Designing a minibinder for an AIG2-like family protein

The target was an AIG2-like family protein from Pirellulaceae.

Target sequence: MPPKTQEIRHFFVYGTLCRGQCRANLWPARPLRITPAWTTGQLYGRADYPAMRPGTDRVNGECWEFDAAEMPLVIRTLDEIEGTNQPGERNLYDRVVTQVRLLEGSETLIPAFGYHYATDPLADGFHRIVPIGAESGVRWPGHSNQ

Starting binder sequence: MKKVKFLSEEEAQKEIEKALKKGMSVGKFKEYVKELLFAASPDASPEEKYRQLNEIEVEYIKARREYKAAQQ

Predicted structure:
């Protein structure tokens, strides 16, 4: 039985579902609020989308909040997009609960659903995105302009 | 070098239609089309292939929603 989530109504996203990214218009409901945010993890990049694993790096992204009534639809839709809990299939990503901090100075931790890559990203052609110096964390897309 | 579309819009639509009839998940569809794109266009950069993959995947997600709605 999963831990009680206290009616989680937030998603942390860090890739193609972020504003301005190619899947941003695929959300199935209008959010109440979108706030820049971060969580801890290890971020990996590939040209098409990122992957995250457990870790201690600061991973920057967005916190999307929804009305509780919309949450079943949003969970089902994102699970479908992320390849999570689909009948007869191994997960591509696992939905987890992660603690999120808003970049707007809040010290309050917000529990949010997030998606961790289910297997080894390096084996699937991703590369680790490591922090650069004392900057404010890692993010995707890393700007690739070689 | 030449810029080559690895699947035409017509070819991509045919793959989408086949996958809808099979009830293929988004994840499975993505892996299948990735293999097609990488096999079909060895001269194109990985970045170009991934860009088209993303476009086709987005279209598949939209098509799945429409397909499910039409079955009401």
């Amino acid at each position: 039985m999963p831990p009680k989530t206290q009616e989680i109504r937030h998603f942390f996203v860090y890739g193609t579902l972020c504003r301005g990214q190619c899947r941003a218009n695929l959300w199935p409901a209008r959010p109440l609020r979108i706030t820049p945010a971060w969580t801890t993890g290890q971020l990996y990049g590939r040209a098409d989308y990122p992957a995250m694993r457990p870790g201690t790096d600061r991973v920057n992204g967005e916190c999307w909040e929804f009305d509780a009534a919309e949450m079943p639809l949003v969970i089902r839709t994102l699970d479908e997009i992320e390849g999570t809990n689909q009948p007869g299939e191994r997960n591509l990503y696992d939905r987890v609960v992660t603690q999120v901090r808003l970049l707007e100075g809040s010290e309050t931790l917000i529990p949010a659903f997030g998606y961790h890559y289910a297997t080894d990203p390096l084996a699937d052609g991703f590369h680790r995105i490591v922090p650069i110096g004392a900057e404010s964390g890692v993010r995707w897309p890393g700007h690739s302009n070689q | 070098m030449k810029k080559v579309k690895f699947l035409s819009e017509e070819e991509a639509q045919k793959e989408i239609e086949k996958a809808l009839k099979k009830g293929m998940s988004v994840g499975k569809f993505k892996e299948y089309v990735k293999e097609l794109l990488f096999a079909a266009s060895p001269d194109a950069s990985p970045e170009e292939k991934y860009r088209q993959l993303n476009e086709i995947e987005v279209e598949y997600i939209k098509a799945r929603r429409e397909y499910k709605a039409a079955q009401q």

All structures and outcomes described here are predictions from a structural model and have not been checked by experiment.

The first variant made the binder substitutions K22->Q and Y50->Q. K22 had no steady contact, while Y50, on helix 3, packed against the target's R46, A47 and D48. Predicted affinity fell relative to the starting design, which remained the current lead. No reliable pose emerged, perhaps because glutamine lacks tyrosine's broad packing surface.

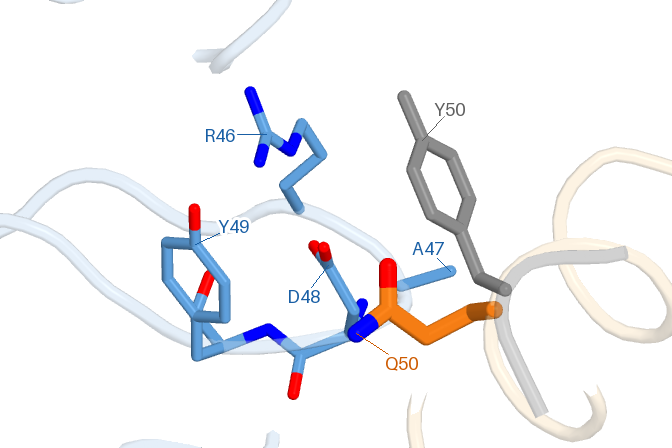
Y50->Q laid onto the earlier design's pose near the target's R46, A47 and D48, with the old side chain gray, the new one orange and target residues blue. Each close-up shows one of several predicted models, with close polar atoms joined by dashes; the text counts only contacts that most of the models share.

V26->Y and K30->L changed helix 2, where V26 packed on the target's E80 and K30 lay near the like-charged target R23. Predicted affinity was greatly diminished, and the pose became uncertain. Tyrosine may have been too bulky, outweighing any relief of charge repulsion.

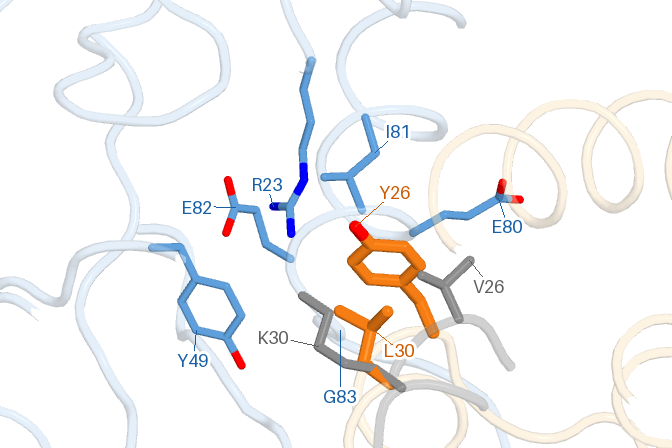
V26->Y and K30->L with the target's R23, E80 and I81.

Y50->Q was next paired with K68->Y, replacing the ring against target residues 46 to 48 and a lysine salt-bridged to the target's E80. Grafting these onto the current lead greatly loosened its modelled grip. The binder could not be placed reliably, plausibly because it had given up both packing and charge pairing.

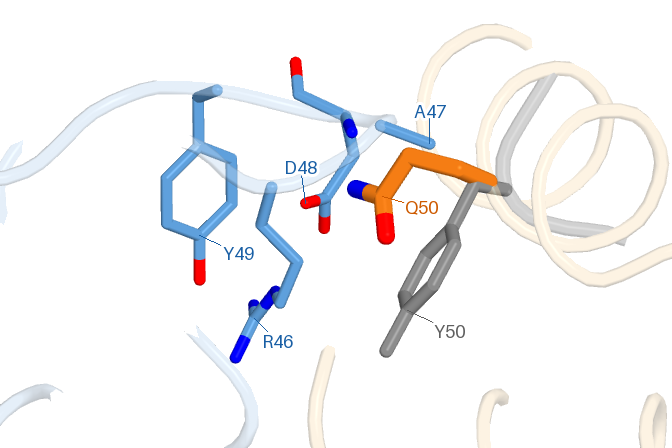
Y50->Q laid onto the earlier design's pose beside the target's R46, A47 and D48.

E57->I and R65->M altered helix 3. E57 formed a salt bridge with the target's R23, and R65 packed on the target's L26 and hydrogen-bonded to its backbone. The predicted hold became looser. M65 packed on the target's T77, but I57 only grazed R23, so the lost salt bridge was a likely cost.

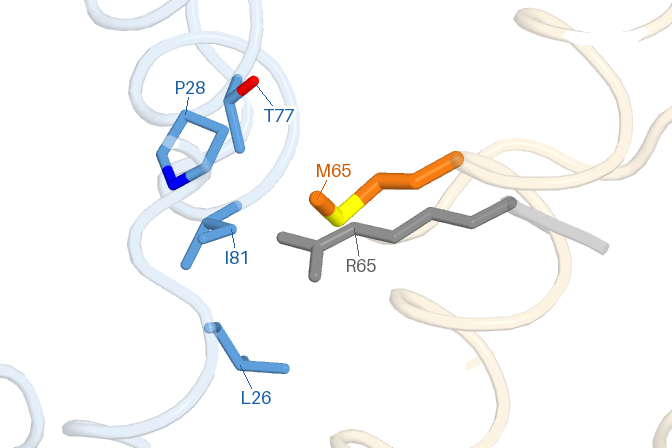
R65->M with the target's L26, T77 and I81.

Y50->N and R64->K replaced the tyrosine lying on target residues 46 to 48 and an arginine salt-bridged to the target's E80. Computed affinity fell sharply, and no dependable pose was found. Asparagine covers less surface than tyrosine, and lysine, although still positive, may not reproduce arginine's pairing geometry.

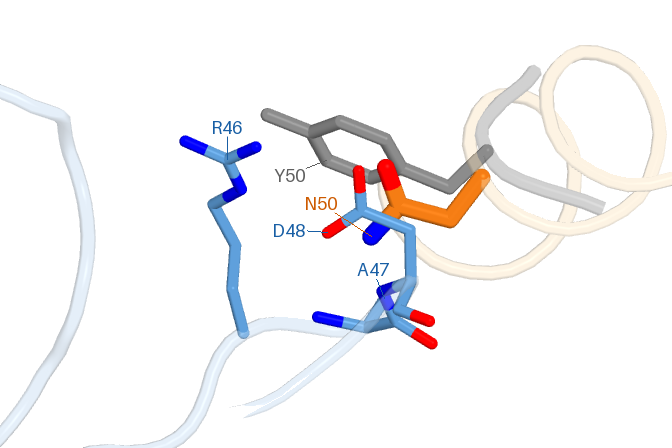
Y50->N laid onto the earlier design's pose near the target's R46, A47 and D48.

In S25->R and I61->V, the original loop serine hydrogen-bonded to the target's E89, and the isoleucine packed on the target's L26 and I81. Predicted affinity ended far below that of the current lead. The pose was uncertain; arginine may have crowded the loop, or valine may have underfilled the hydrophobic contact.

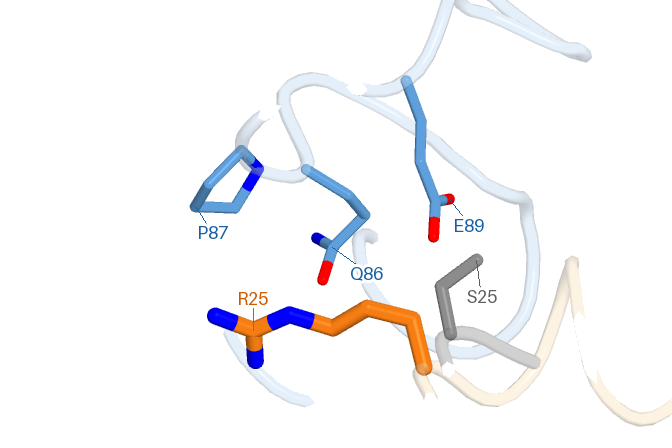
S25->R with the target's Q86, P87 and E89.

Y50->R and N54->R both faced the region around the target's D48. Y50 packed there, while N54 packed on the target's C22 and D48 and hydrogen-bonded to R23 and the D48 backbone. The pair greatly weakened the predicted grip and left no trustworthy pose. Long positive side chains may have fitted poorly near the target's own R23 and R46.

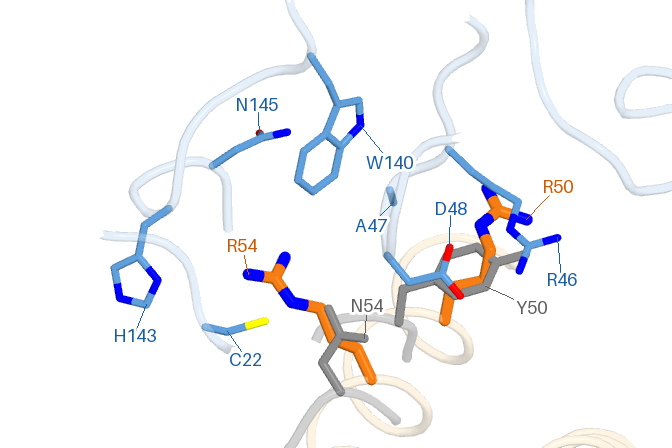
N54->R and Y50->R with the target's C22, R46, A47 and D48.

K62->L and R65->I replaced residues that packed on the target's L26, with R65 also bonding to its backbone. The modelled hold was looser. L62 still packed on L26, but I65 merely brushed the target's T77, and the binder's N54 lost its contacts with D48. Hydrophobicity alone was apparently insufficient without a suitable shape.

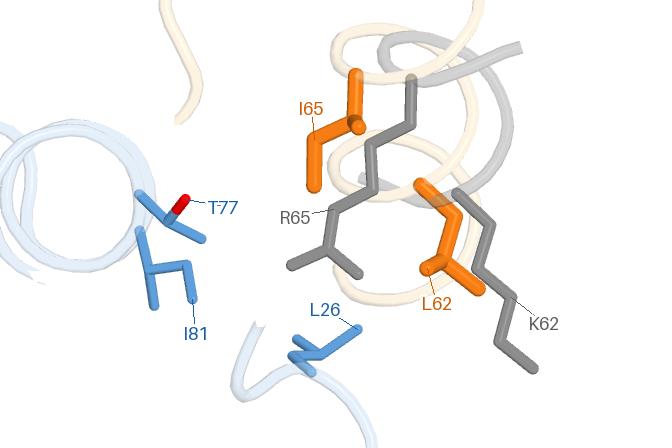
R65->I and K62->L with the target's L26, T77 and I81.

N54->T and V58->E changed the asparagine contacting the target's C22, R23 and D48 and a valine packed on the target's L26. Predicted affinity dropped steeply, with no reliable placement. Threonine may have been too short for asparagine's hydrogen bonds, and glutamate brought charge to a nonpolar contact.

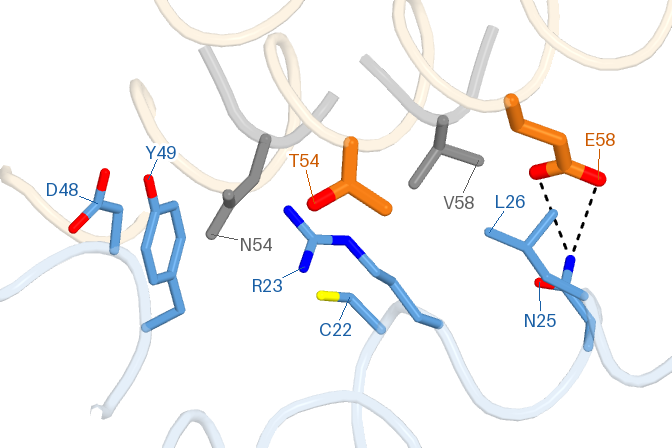
N54->T and V58->E with the target's C22, R23, L26 and D48.

S25->P and V26->T replaced the serine bonded to the target's E89 and the valine resting on E80. Computed affinity was much diminished, and the pose was unresolved. Proline cannot donate a hydrogen bond and threonine is more polar than valine, so either could have contributed.

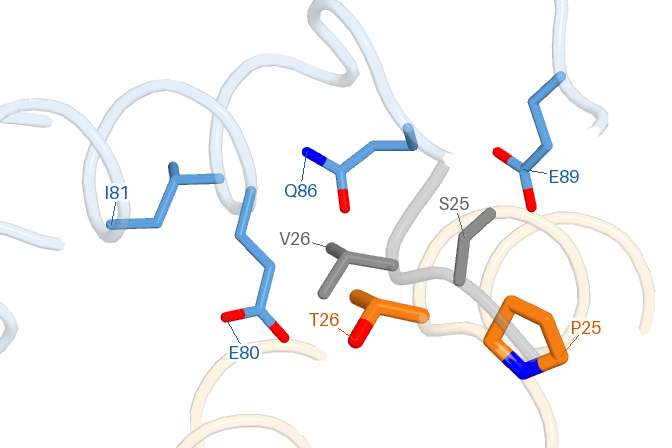
V26->T and S25->P with the target's E80, I81 and E89.

K28->Y and Y50->M changed a helix 2 lysine packed on the target's E89 and the ring against target residues 46 to 48. Together they greatly loosened the predicted grip. No dependable pose remained, possibly because flexible methionine is a poor substitute for a flat ring, or because a positive charge near E89 was lost.

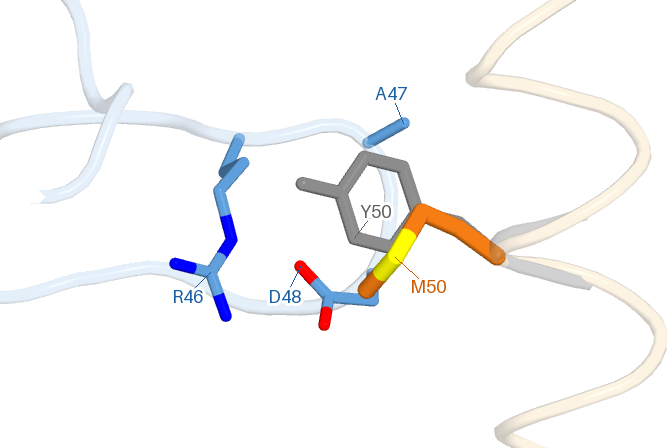
Y50->M laid onto the earlier design's pose beside the target's R46, A47 and D48.

G27->R added a side chain to helix 2 where there had been no steady contact, while Y50->R replaced the ring on the target's R46, A47 and D48. The predicted hold was looser. R27 bonded to the target's R90 backbone and packed on L92. R50 kept A47 and D48 but lost R46, and the binder's N54 lost its bond to R23 and its packing on D48. These losses probably outweighed the gains.

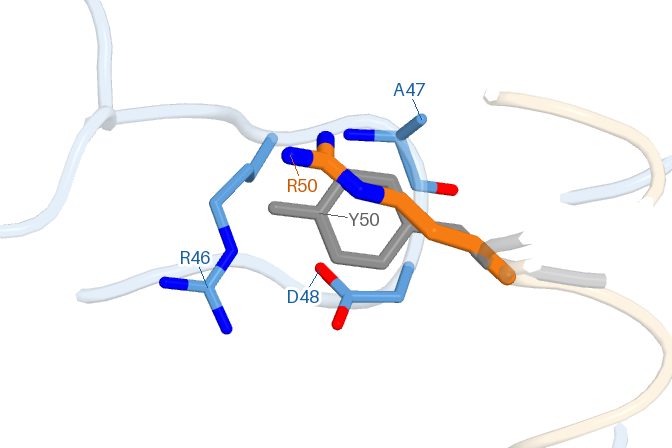
Y50->R with the target's R46, A47 and D48.

K21->E changed a helix 1 residue with no steady contact, and R65->L replaced the arginine packed on and bonded to the target's L26. Predicted affinity stayed about level, and the current lead was kept. E21 made no steady contact, L65 packed on L26, and the binder's N54 lost its bond to the D48 backbone. Arginine's hydrogen bond therefore seemed dispensable.

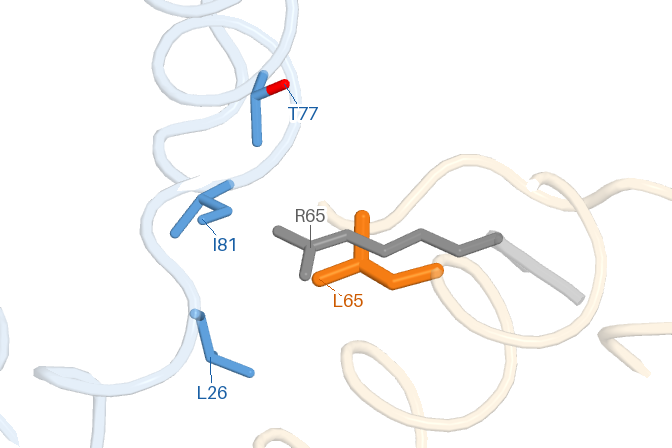
R65->L with the target's L26, T77 and I81.

E47->D shortened a helix 3 residue that grazed the target's A47, and R65->F again replaced the arginine on the target's L26. Predicted affinity improved greatly, and this variant became the current lead. D47 packed on A47, while F65 packed on the target's L26, T77 and I81. The binder's Y50 lost A47, and N54 lost its bond to the D48 backbone. A ring spanning this largely nonpolar patch offered a plausible explanation, although neither substitution was tested alone.

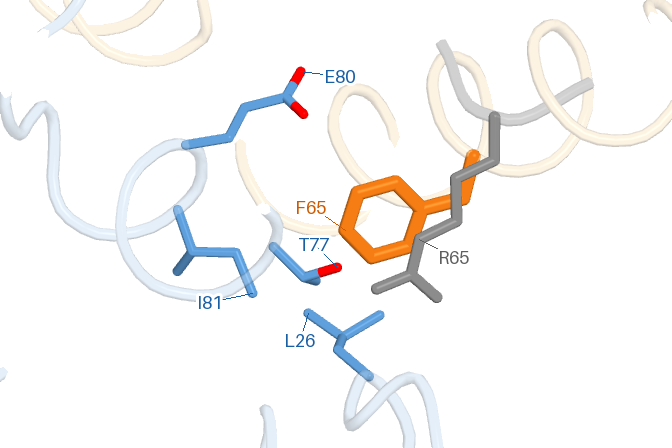
R65->F with the target's L26, T77, E80 and I81.

I61->V and F65->Y changed residues that both packed on the target's L26 and I81, with F65 also touching T77. They loosened the modelled grip relative to the new lead. V61 kept L26, and Y65 kept L26 and T77 and bonded to the L26 backbone, but neither reached I81. The added hydrogen bond apparently did not repay the lost packing.

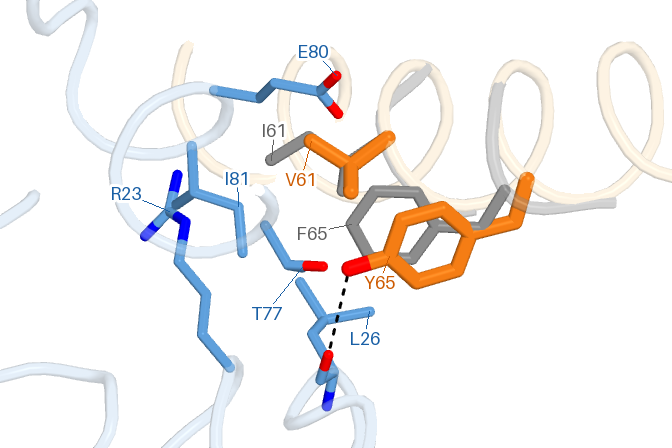
F65->Y and I61->V with the target's L26, T77 and I81.

E57->R and K68->H replaced the binder's salt-bridge partners for the target's R23 and E80, respectively. The predicted hold was far looser, with no reliable pose. Arginine would be expected to repel R23, and the shorter, mostly neutral histidine to pair poorly with E80.

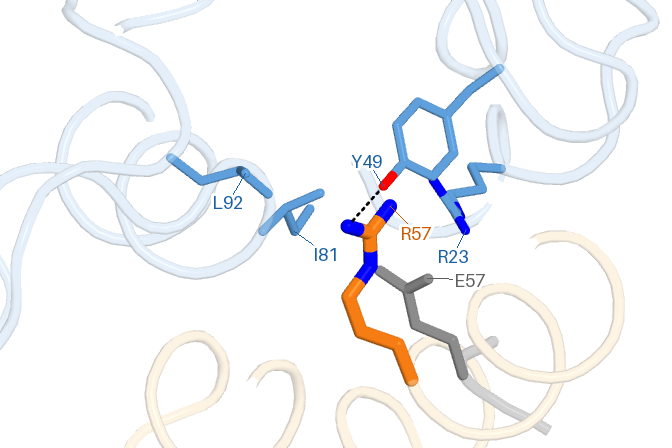
E57->R with the target's R23, Y49 and I81.

V26->I and V58->I each added a carbon. In the current lead, V26 packed on the target's E80 and V58 on R23. Computed affinity rose, and both substitutions were carried forward. I26 retained E80, while I58 packed on the target's C22 as well as R23. Modest enlargement probably filled space while preserving the branched, nonpolar character of both positions.

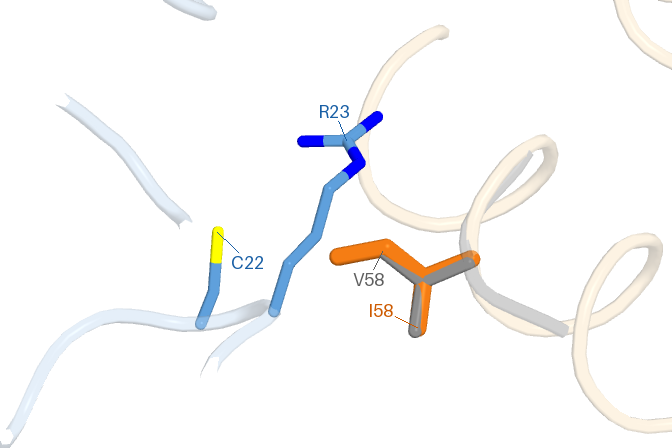
V58->I with the target's C22 and R23.

K28->R and E57->I changed the lysine packed on the target's E89 and the glutamate paired with R23. Predicted affinity was diminished. R28 still packed on E89, but I57 scarcely reached R23. The binder's K30 bonded to the target's I81 backbone but lay near the like-charged R23, and the binder's R51 lost its packing on A47. As before, the missing salt bridge was a likely cause.

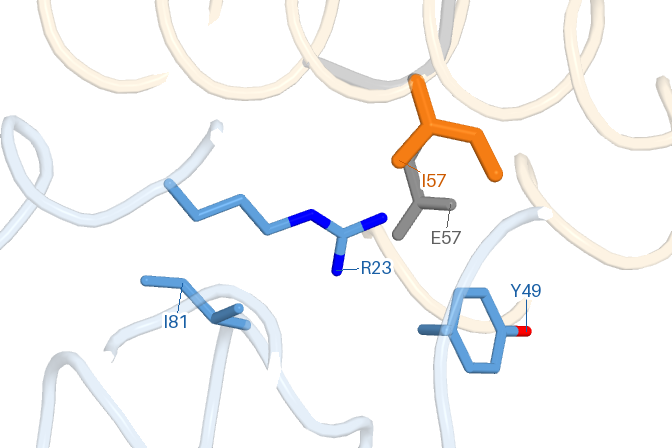
E57->I with the target's R23, Y49 and I81.

Y50->M was combined with I58->R. Y50 now packed on the target's R46 and D48 and bonded to the D124 backbone, while I58 packed on C22 and R23. The pair greatly loosened the predicted grip, leaving the pose uncertain. Methionine lacks tyrosine's ring and hydroxyl, and arginine may have been repelled by R23.

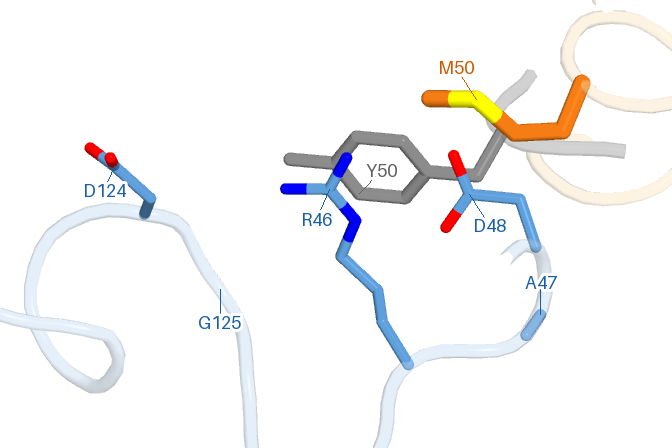
Y50->M with the target's R46, D48 and D124.

The best design overall carried V26->I, E47->D, V58->I and R65->F. It had a confidently modelled interface and was predicted to bind far better than the starting design.

Final binder sequence: MKKVKFLSEEEAQKEIEKALKKGMSIGKFKEYVKELLFAASPDASPDEKYRQLNEIEIEYIKARFEYKAAQQ

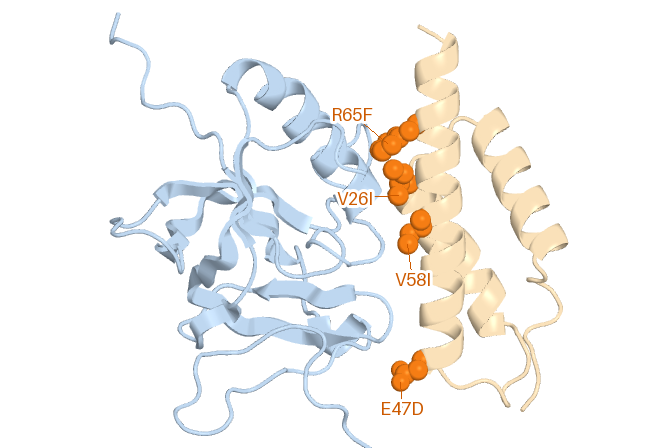
The final complex, with the target pale blue, the binder pale orange and side chains that differ from the start as orange spheres.

The predictions favor a binder that covers the target's L26, T77 and I81 with well-fitted nonpolar side chains, here I61 and F65. They also favor isoleucine at binder position 58 against C22 and R23, and at position 26 against E80. Around this packing, the binder's E57 and N54 paired with the target's R23, its R64 and K68 with E80, and its S25 and K28 with E89, while D47 rested on A47. Tyrosine was preferred at position 50, against the target's R46, D48 and D124, since every variant replacing it fared worse.

Because substitutions always came in pairs, these individual preferences remain inferences. The predictions argue against removing the ring at binder position 50 or the acid at 57, shortening I61, putting charge at 58, and trading packing on the target's I81 for an extra hydrogen bond.